Substitutions in a minibinder against a DUF1499 protein

The target was the DUF1499 domain-containing protein from Lewinella sp. 4G2.

Target sequence: MTKTLKACPNKPNCVSTQATEKQHQADPIPYTGSKEEAKTRLLSILDDTKRTTRRTVETDYIHYTFKTWPIPFTDDVEFLFDDANKVIHFRSASRVGHSDLGANRKRMNKIVSAFSAK

Starting binder sequence: NSLKKEYNEELKEGLEAEIKKIKKEARKAKKEAKTLEDYKYARDLVKEMIKRARIAKENIPMPKELREMLDNLIKDLKKIIKKLEKEIKKLEQ

Structure prediction before any mutation:
């Protein structure tokens, strides 16, 4: 059974590597080596991130929630591994409201940078 | 000390940004509501905003000035809720 990432709503509060609209688009995260090594690396980064909670960890799928600061709203961050193409797809979306003022994209840029760093 | 001063300035800037966003989103949801479902959505959104603002107020140490910013936000959001509940009641008759 294959998990897929939900489409972004038509609101500026969602980024997705599987989105077609430019406001939501992002590049998948490339990885080398085994999926298991990449997954362990990603989980380590997520677990070291402030204001996060691990929700689900499956073979090809990861779900964390992030809370904003100082007024705490919940954002859902999901990852889906595509081992055939050696990339990690992701979706980062706010649960409520219209605009995230760039929060979801900024968050994902930081995670991607940490994952890619030596 | 300078670390606490820098933290309070960062907190103030964060609160200002979040309060501005929340007010804009609450007013937009109310303004664009047309159906009963829209009004119920807007009400529930504003209730969640109040809940989150209270959590921040209770869990983050802050100077009186900043706490008052949250008190004022909650007061404004409660006014919006009153208007939304009036519309819901009319539409449910």
């Amino acid at each position: 059974m294959t998990k897929t990432l939900k489409a972004c709503p038509n609101k500026p509060n969602c980024v997705s590597t599987q989105a077609t609209e430019k406001q939501h688009q992002a590049d998948p995260i490339p990885y080398t080596g085994s999926k298991e090594e990449a997954k362990t690396r990603l989980l380590s980064i997520l677990d070291d991130t402030k204001r996060t909670t691990r929700r689900t960890v499956e073979t090809d799928y990861i779900h964390y929630t992030f809370k904003t600061w100082p007024i705490p709203f919940t954002d859902d961050v999901e990852f889906l591994f595509d081992d055939a193409n050696k990339v990690i797809h992701f979706r980062s979306a706010s649960r409520v409201g219209h605009s995230d003022l760039g929060a979801n994209r900024k968050r994902m840029n930081k995670i991607v940078s940490a994952f890619s760093a030596k | 000390n300078s670390l606490k001063k820098e933290y309070n300035e960062e907190l103030k800037e964060g609160l200002e940004a979040e309060i501005k966003k929340i007010k804009k989103e609450a007013r937009k949801a109310k303004k664009e509501a047309k159906t009963l479902e829209d009004y119920k959505y807007a009400r529930d959104l504003v209730k969640e905003m109040i809940k989150r603002a209270r959590i921040a107020k209770e869990n983050i140490p802050m100077p009186k000035e900043l706490r008052e910013m949250l008190d004022n936000l909650i007061k404004d959001l409660k006014k919006i809720i009153k208007k939304l509940e009036k519309e819901i009641k009319k539409l449910e008759q």

All structures and outcomes described here were computed from predicted interfaces rather than measured.

1. When the binder took on Leu11Ile, Glu25Tyr, Ile55Val and Ile60Met, its predicted engagement was severely impaired relative to the starting design, our reference. Binder Glu25 had hydrogen-bonded to the backbone of target His98 and Ser99, while the other three had rested against target Trp69, Pro70 and Pro72. Losing the carboxylate may have mattered, but the variant could not be placed reliably, so its contacts were unknown.

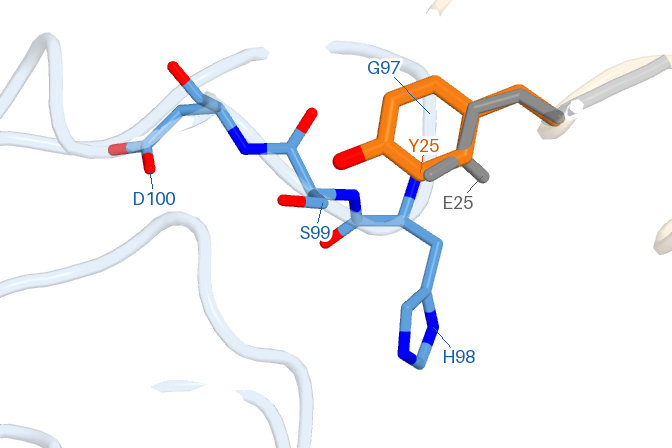
Glu25Tyr overlaid on the reference pose, with the old side chain gray, the new one orange and target Gly97, His98, Ser99 and Asp100 blue. The close-ups each come from a single predicted structure, whose polar contacts are dashed; a bond that most other predictions lack is treated as absent in the text.

2. In silico, Ile19Leu with Glu25Ala sharply lowered affinity and left no dependable pose. Binder Ile19 had only grazed target Ile71, and leucine was a conservative replacement. The likelier cause was Ala25, whose methyl group could not accept hydrogen bonds from the target backbone.

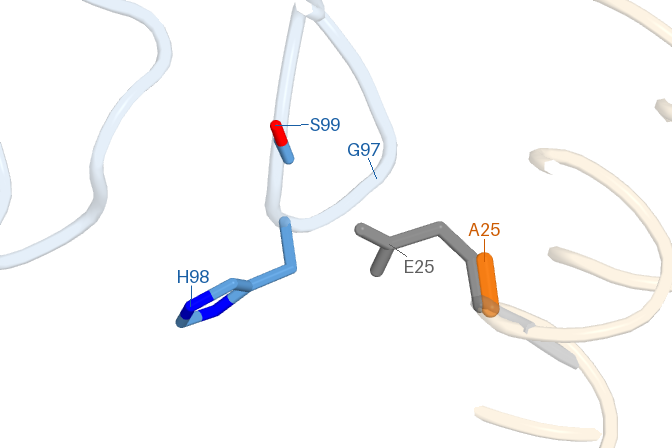
Glu25Ala overlaid on the reference pose, beside target Gly97, His98 and Ser99.

3. Our model estimated that Lys21Ser, Met49His, Ala53Phe and Ile55Ala together diminished binding. Binder Lys21 had lain against target Asp100 and Leu101, Met49 against target Phe73, and Ile55 against target Pro72. Shorter or more polar replacements may have thinned that packing, and phenylalanine may have crowded target Ile71, but the new pose was too uncertain to tell.

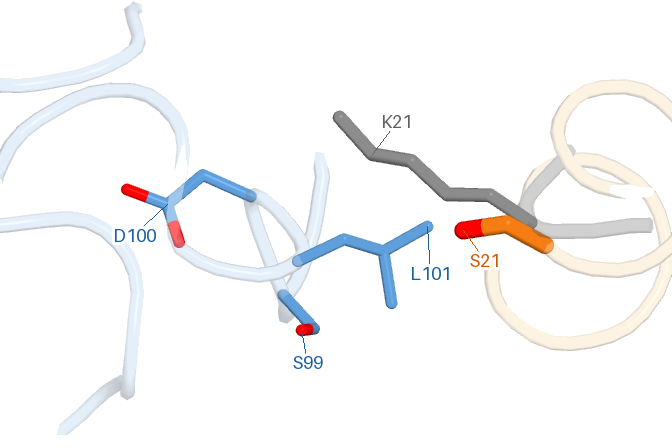
Lys21Ser overlaid on the reference pose, near target Ser99, Asp100 and Leu101.

4. For the variant carrying Ile22Tyr, Glu25Asp, Ala56Ile and Leu73Tyr, computed binding was far weaker than that of the reference. Binder Ile22, Ala56 and, marginally, Leu73 had all bordered target Ile71, so enlarging all three may have overfilled the space around it. Without a trustworthy pose, that could not be separated from the shortening of the acid at binder position 25.

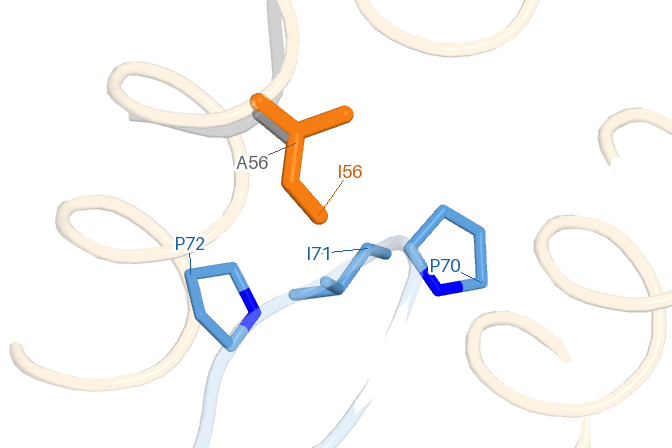
Ala56Ile overlaid on the reference pose, facing target Pro70, Ile71 and Pro72.

5. With Glu25Tyr and Ala53Ile, the binder was predicted to bind less readily, and its placement was unresolved. The carboxylate that had reached the backbone of target His98 and Ser99 was again gone, and a branched side chain replaced an alanine at the edge of target Ile71. Either could have contributed, and the starting design remained the reference.

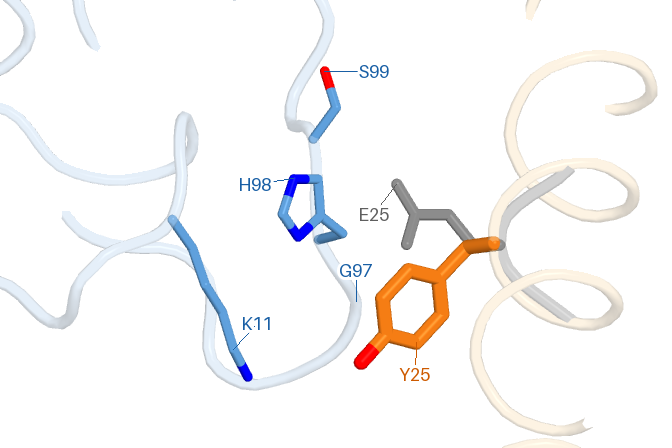
Glu25Tyr overlaid on the reference pose, with target Lys11, Gly97, His98 and Ser99.

6. When the binder took on Glu9Lys and Lys28Leu, its modelled engagement was enhanced. Binder position 9 had no lasting target contact in either form. Lys28 had skimmed target His98, and Leu28 lightly brushed target His98, Ser99 and Leu101. Nearby, binder Lys24, Glu25 and Ala29 gained contacts with target Leu101, Ser99 and His98, respectively, suggesting that the first helix sat more snugly against this loop. Both substitutions entered the reference.

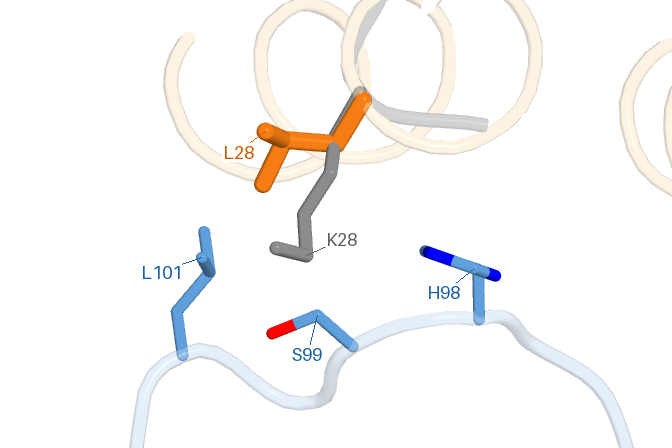
Lys28Leu near target His98, Ser99 and Leu101, with the earlier binder overlaid on the new pose.

7. In silico, Leu11Val, Glu18Gln, Glu25Asp and Met49Tyr raised affinity. Binder Gln18 kept the contact with target Ile71 and added hydrogen bonds to its backbone and to target Thr68, plausibly because an amide can donate as well as accept them. Asp25 still bonded to the backbone of target His98 and Ser99, so aspartate alone was unlikely to explain variant 4. Val11 held target Trp69 but gave up Pro70, and Tyr49 stayed against target Phe73. Binder Tyr7, Leu28 and Glu48 gained packing with target Trp69, His98 and Val96, respectively, while binder Tyr41 lost its packing with target Gly97. All four substitutions were carried forward, their individual shares unknown.

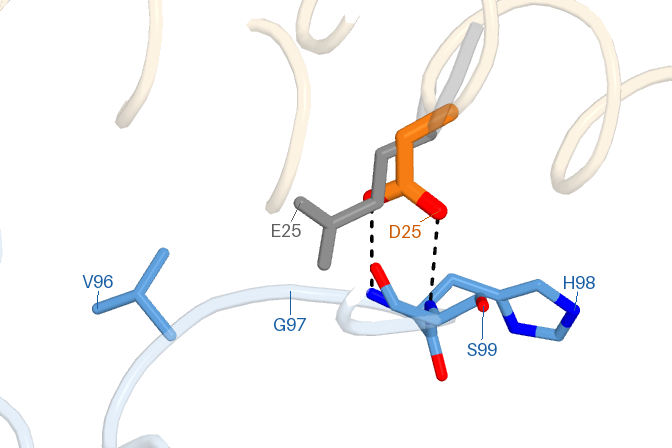
Glu25Asp beside target Val96, Gly97, His98 and Ser99.

8. Our model estimated that Glu13Lys with Lys24Ala left binding essentially unchanged. Binder position 13 made no persistent contact before or after, and Ala24 retained little of the lysine's contact with target Leu101. That contact therefore seemed dispensable, and the reference stayed as it was.

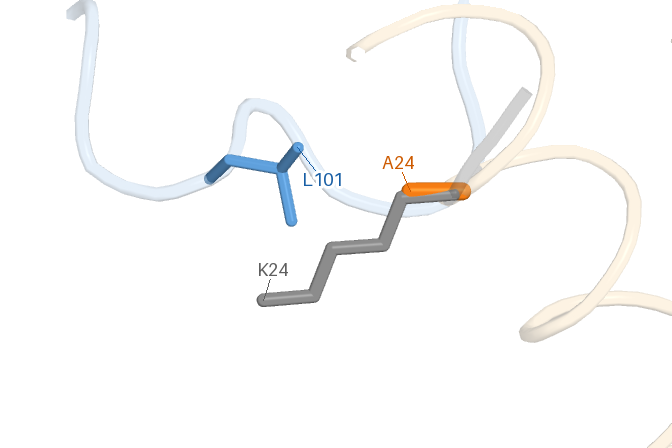
Lys24Ala next to target Leu101.

9. For the Glu10His and Glu32Arg variant, predicted binding was on par with the reference. Binder His10 leaned on target Trp69 as glutamate had, while Arg32 gave up a hydrogen bond to target His98. Binder Asp25 and Lys24 also let go of target Ser99 and Leu101, and binder Arg52 approached the similarly charged target Lys67. The contacts did not explain why this cost so little. Neither substitution was kept.

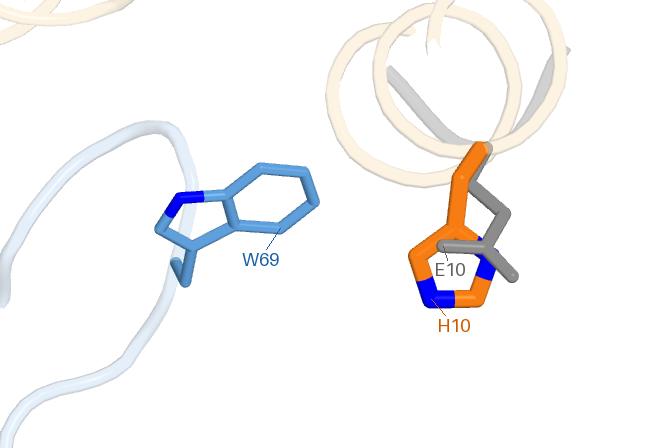
Glu10His beside target Trp69, with the earlier binder overlaid on the new pose.

10. With Gln18Leu and Leu28Ala, the binder was expected to bind far less readily. Binder Leu18 touched target Thr68, Trp69 and Ile71 but could not make glutamine's hydrogen bonds. Ala28 no longer reached target His98, and binder Arg52 lost its hydrogen bond to the backbone of target Pro72. The added nonpolar contact apparently did not make up for these losses.

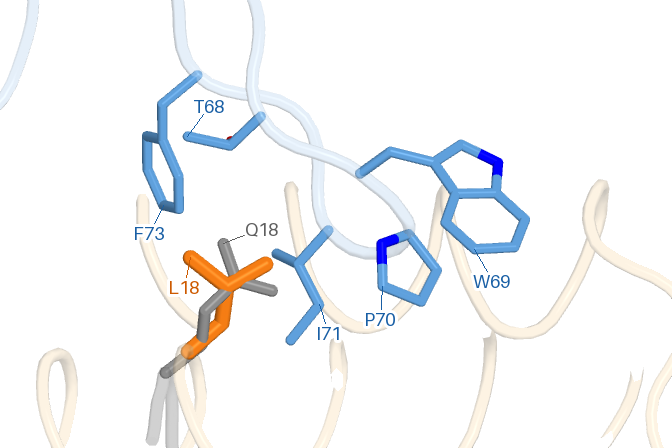
Gln18Leu among target Thr68, Trp69, Pro70, Ile71 and Phe73.

11. When the binder took on Val11Ala, Asp25Asn, Glu32Lys and Ala56His, its predicted engagement was greatly impaired, and no reliable pose emerged. The substitutions trimmed a side chain lying on target Trp69, removed two acids bonded to target His98, and put a polar ring where a methyl group had met target Ile71. Any of these could have contributed.

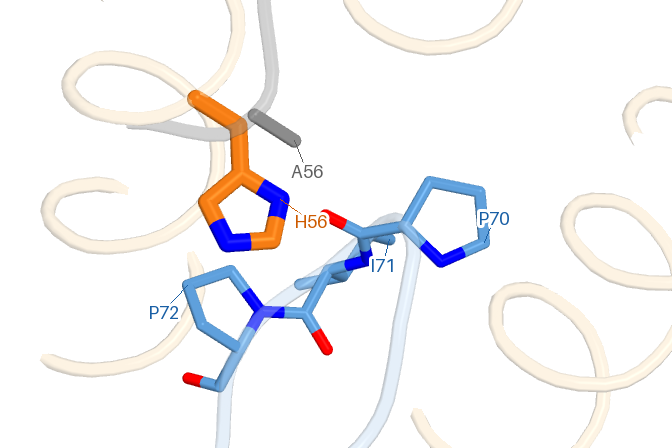
Ala56His overlaid on the reference pose, by target Pro70, Ile71 and Pro72.

12. In silico, Lys24Trp with Tyr49Gly did not appreciably alter affinity. Binder Trp24 lost touch with target Leu101, and Gly49 scarcely reached target Phe73. Binder Asp25 and Ala29 also parted from target Ser99 and His98, respectively. The contacts left the outcome unexplained, but the ring at binder position 49 appeared inessential here. The reference was retained.

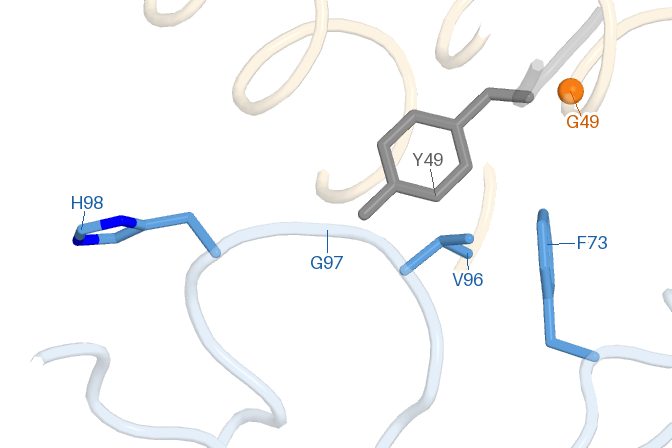
Tyr49Gly near target Phe73, Val96, Gly97 and His98.

13. Our model estimated that Gln18Arg with Glu32Phe strongly diminished binding. Binder Arg18 lay against target Thr68 and Ile71 without the hydrogen bonds, while binder Phe32 and Leu28 both lost their hold on target His98. Because variant 9 had tolerated losing the Glu32 bond, suspicion fell on position 18, where arginine may have been too long to align its donors, though the phenylalanine could not be cleared.

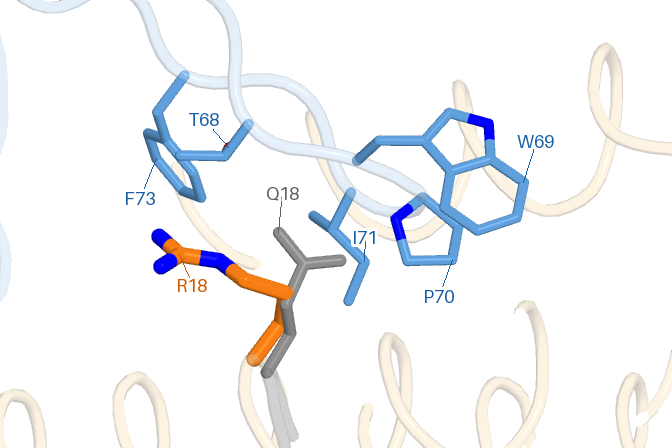
Gln18Arg among target Thr68, Trp69, Pro70, Ile71 and Phe73.

14. For the variant with Leu15His, Leu28Tyr, Arg52Lys and Leu70Met, computed binding was much weaker than that of the reference. Binder Leu15 had covered target Pro70 and Ile71, Leu70 had also met that isoleucine, Arg52 had held target Pro72 and Phe73, and Leu28 had touched target His98. A polar histidine may have suited the greasy patch poorly, but no credible pose was available to check this.

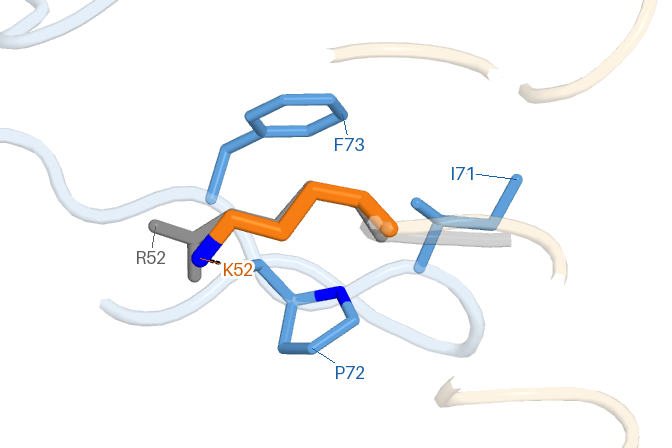
Arg52Lys beside target Ile71, Pro72 and Phe73.

15. With Gln18Leu, Ile19Ala, Glu48Met and Tyr49Phe, the binder was predicted to bind much less readily. Binder Met48 and Phe49 preserved contacts with target Val96 and Phe73, Ala19 shed a marginal one with target Ile71, and binder Glu10 even gained a salt bridge to target Arg51. Leu18 again lacked the hydrogen bonds to target Thr68 and Ile71. This time Leu28 was still present, which strengthened the inference that those bonds mattered.

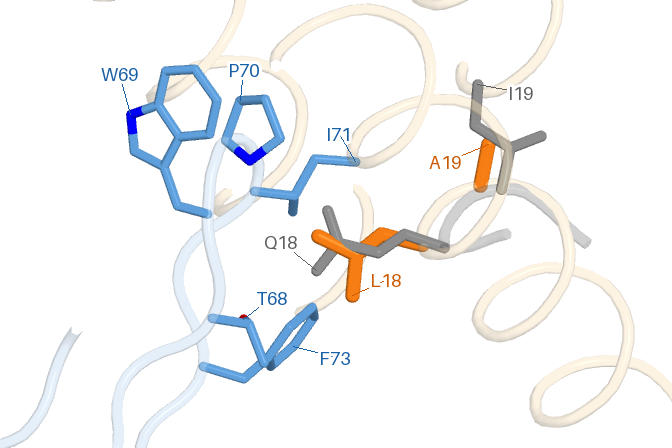
Gln18Leu and Ile19Ala with target Thr68, Trp69, Pro70, Ile71 and Phe73.

16. When the binder took on Glu10Lys, Ile22Met, Asp25His and Leu45His, its modelled engagement was badly impaired and its position became uncertain. Binder Glu10 had touched target Trp69, and Ile22 target Ile71 and Phe73. Asp25 and Leu45 had both faced the target loop from Val96 to Ser99, where two histidines may have been poor replacements for a compact acceptor and an aliphatic side chain.

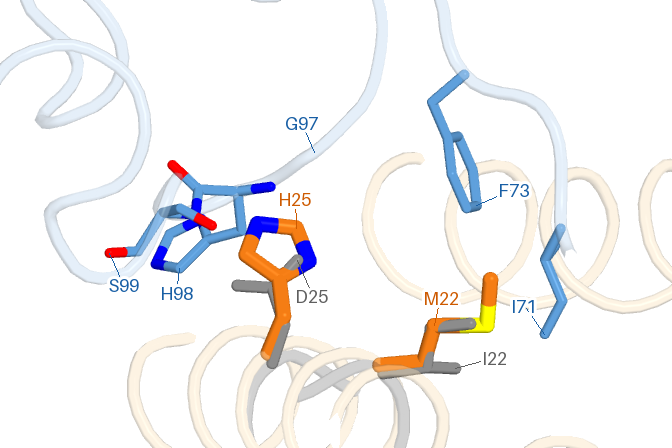
Asp25His and Ile22Met overlaid on the reference pose, with target Ile71, Phe73, Gly97, His98 and Ser99.

17. In silico, Leu45Val with Arg52Phe raised affinity greatly. Binder Phe52 gave up arginine's hydrogen bond to the backbone of target Pro72, but stayed against Pro72 and Phe73 and also reached target Val96. The smaller Val45 withdrew from Val96 while keeping target Gly97 and His98, and binder Tyr49 spread onto target Val96 and Gly97. Binder Tyr41 traded a hydrogen bond to the target's Gly97 backbone for one to His98, and binder Ile22 left target Ile71. An uncharged ring probably suited this nonpolar patch, though neither substitution was tested alone. Both were kept.

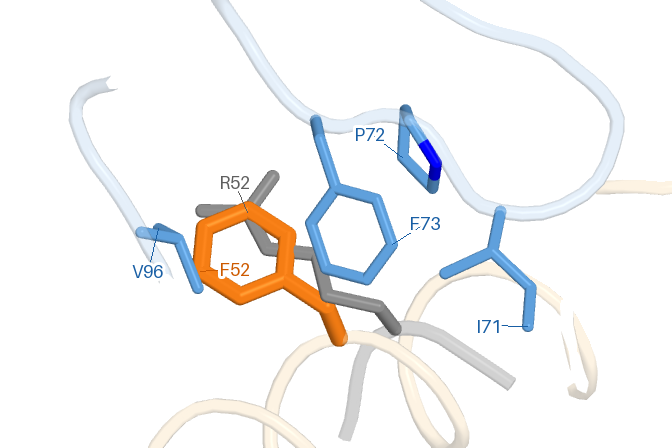
Arg52Phe against target Ile71, Pro72, Phe73 and Val96.

Variant 17 was the best design overall, with a confidently modelled interface and far stronger predicted binding than the start. It carried Glu9Lys, Leu11Val, Glu18Gln, Glu25Asp, Lys28Leu, Leu45Val, Met49Tyr and Arg52Phe.

Final binder sequence: NSLKKEYNKEVKEGLEAQIKKIKKDARLAKKEAKTLEDYKYARDVVKEYIKFARIAKENIPMPKELREMLDNLIKDLKKIIKKLEKEIKKLEQ

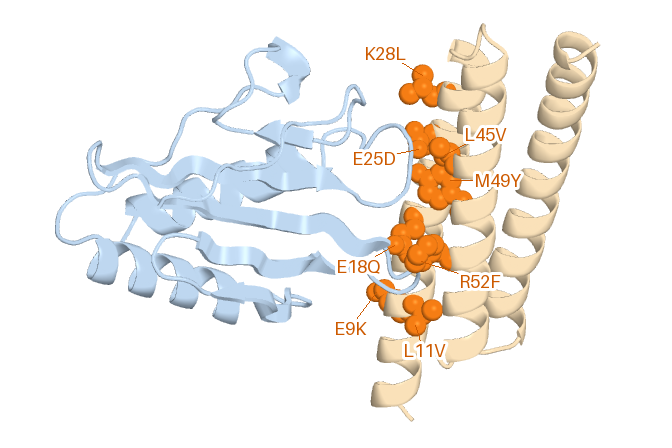
The whole final complex, with the target pale blue, the binder pale orange and side chains that differ from the start as orange spheres.

The predictions favored a binder that gripped two stretches of the target, Thr68 to Phe73 and Val96 to Leu101, with hydrogen bonds to the backbone of each. On the first, they favored glutamine at binder position 18, surrounded by nonpolar cover for target Trp69, Pro70, Ile71 and Pro72 from binder Val11, Leu15, Ile55, Ala56, Ile60 and Leu70. On the second, they favored an acid at binder position 25, with binder Leu28, Tyr41 and Val45 around target His98. Between the two, they favored an aromatic ring at binder position 52, introduced with the smaller Val45, spanning target Pro72, Phe73 and Val96.

Binder positions 10, 13, 24, 32 and 49 each tolerated at least one replacement in the variant 7 background. The predictions went against every variant that replaced Gln18, removed the acid at position 25, enlarged Ala53 or Ala56 beside target Ile71, or put histidine at binder position 15 or 45. Because substitutions always came in groups, each of these preferences remained an inference.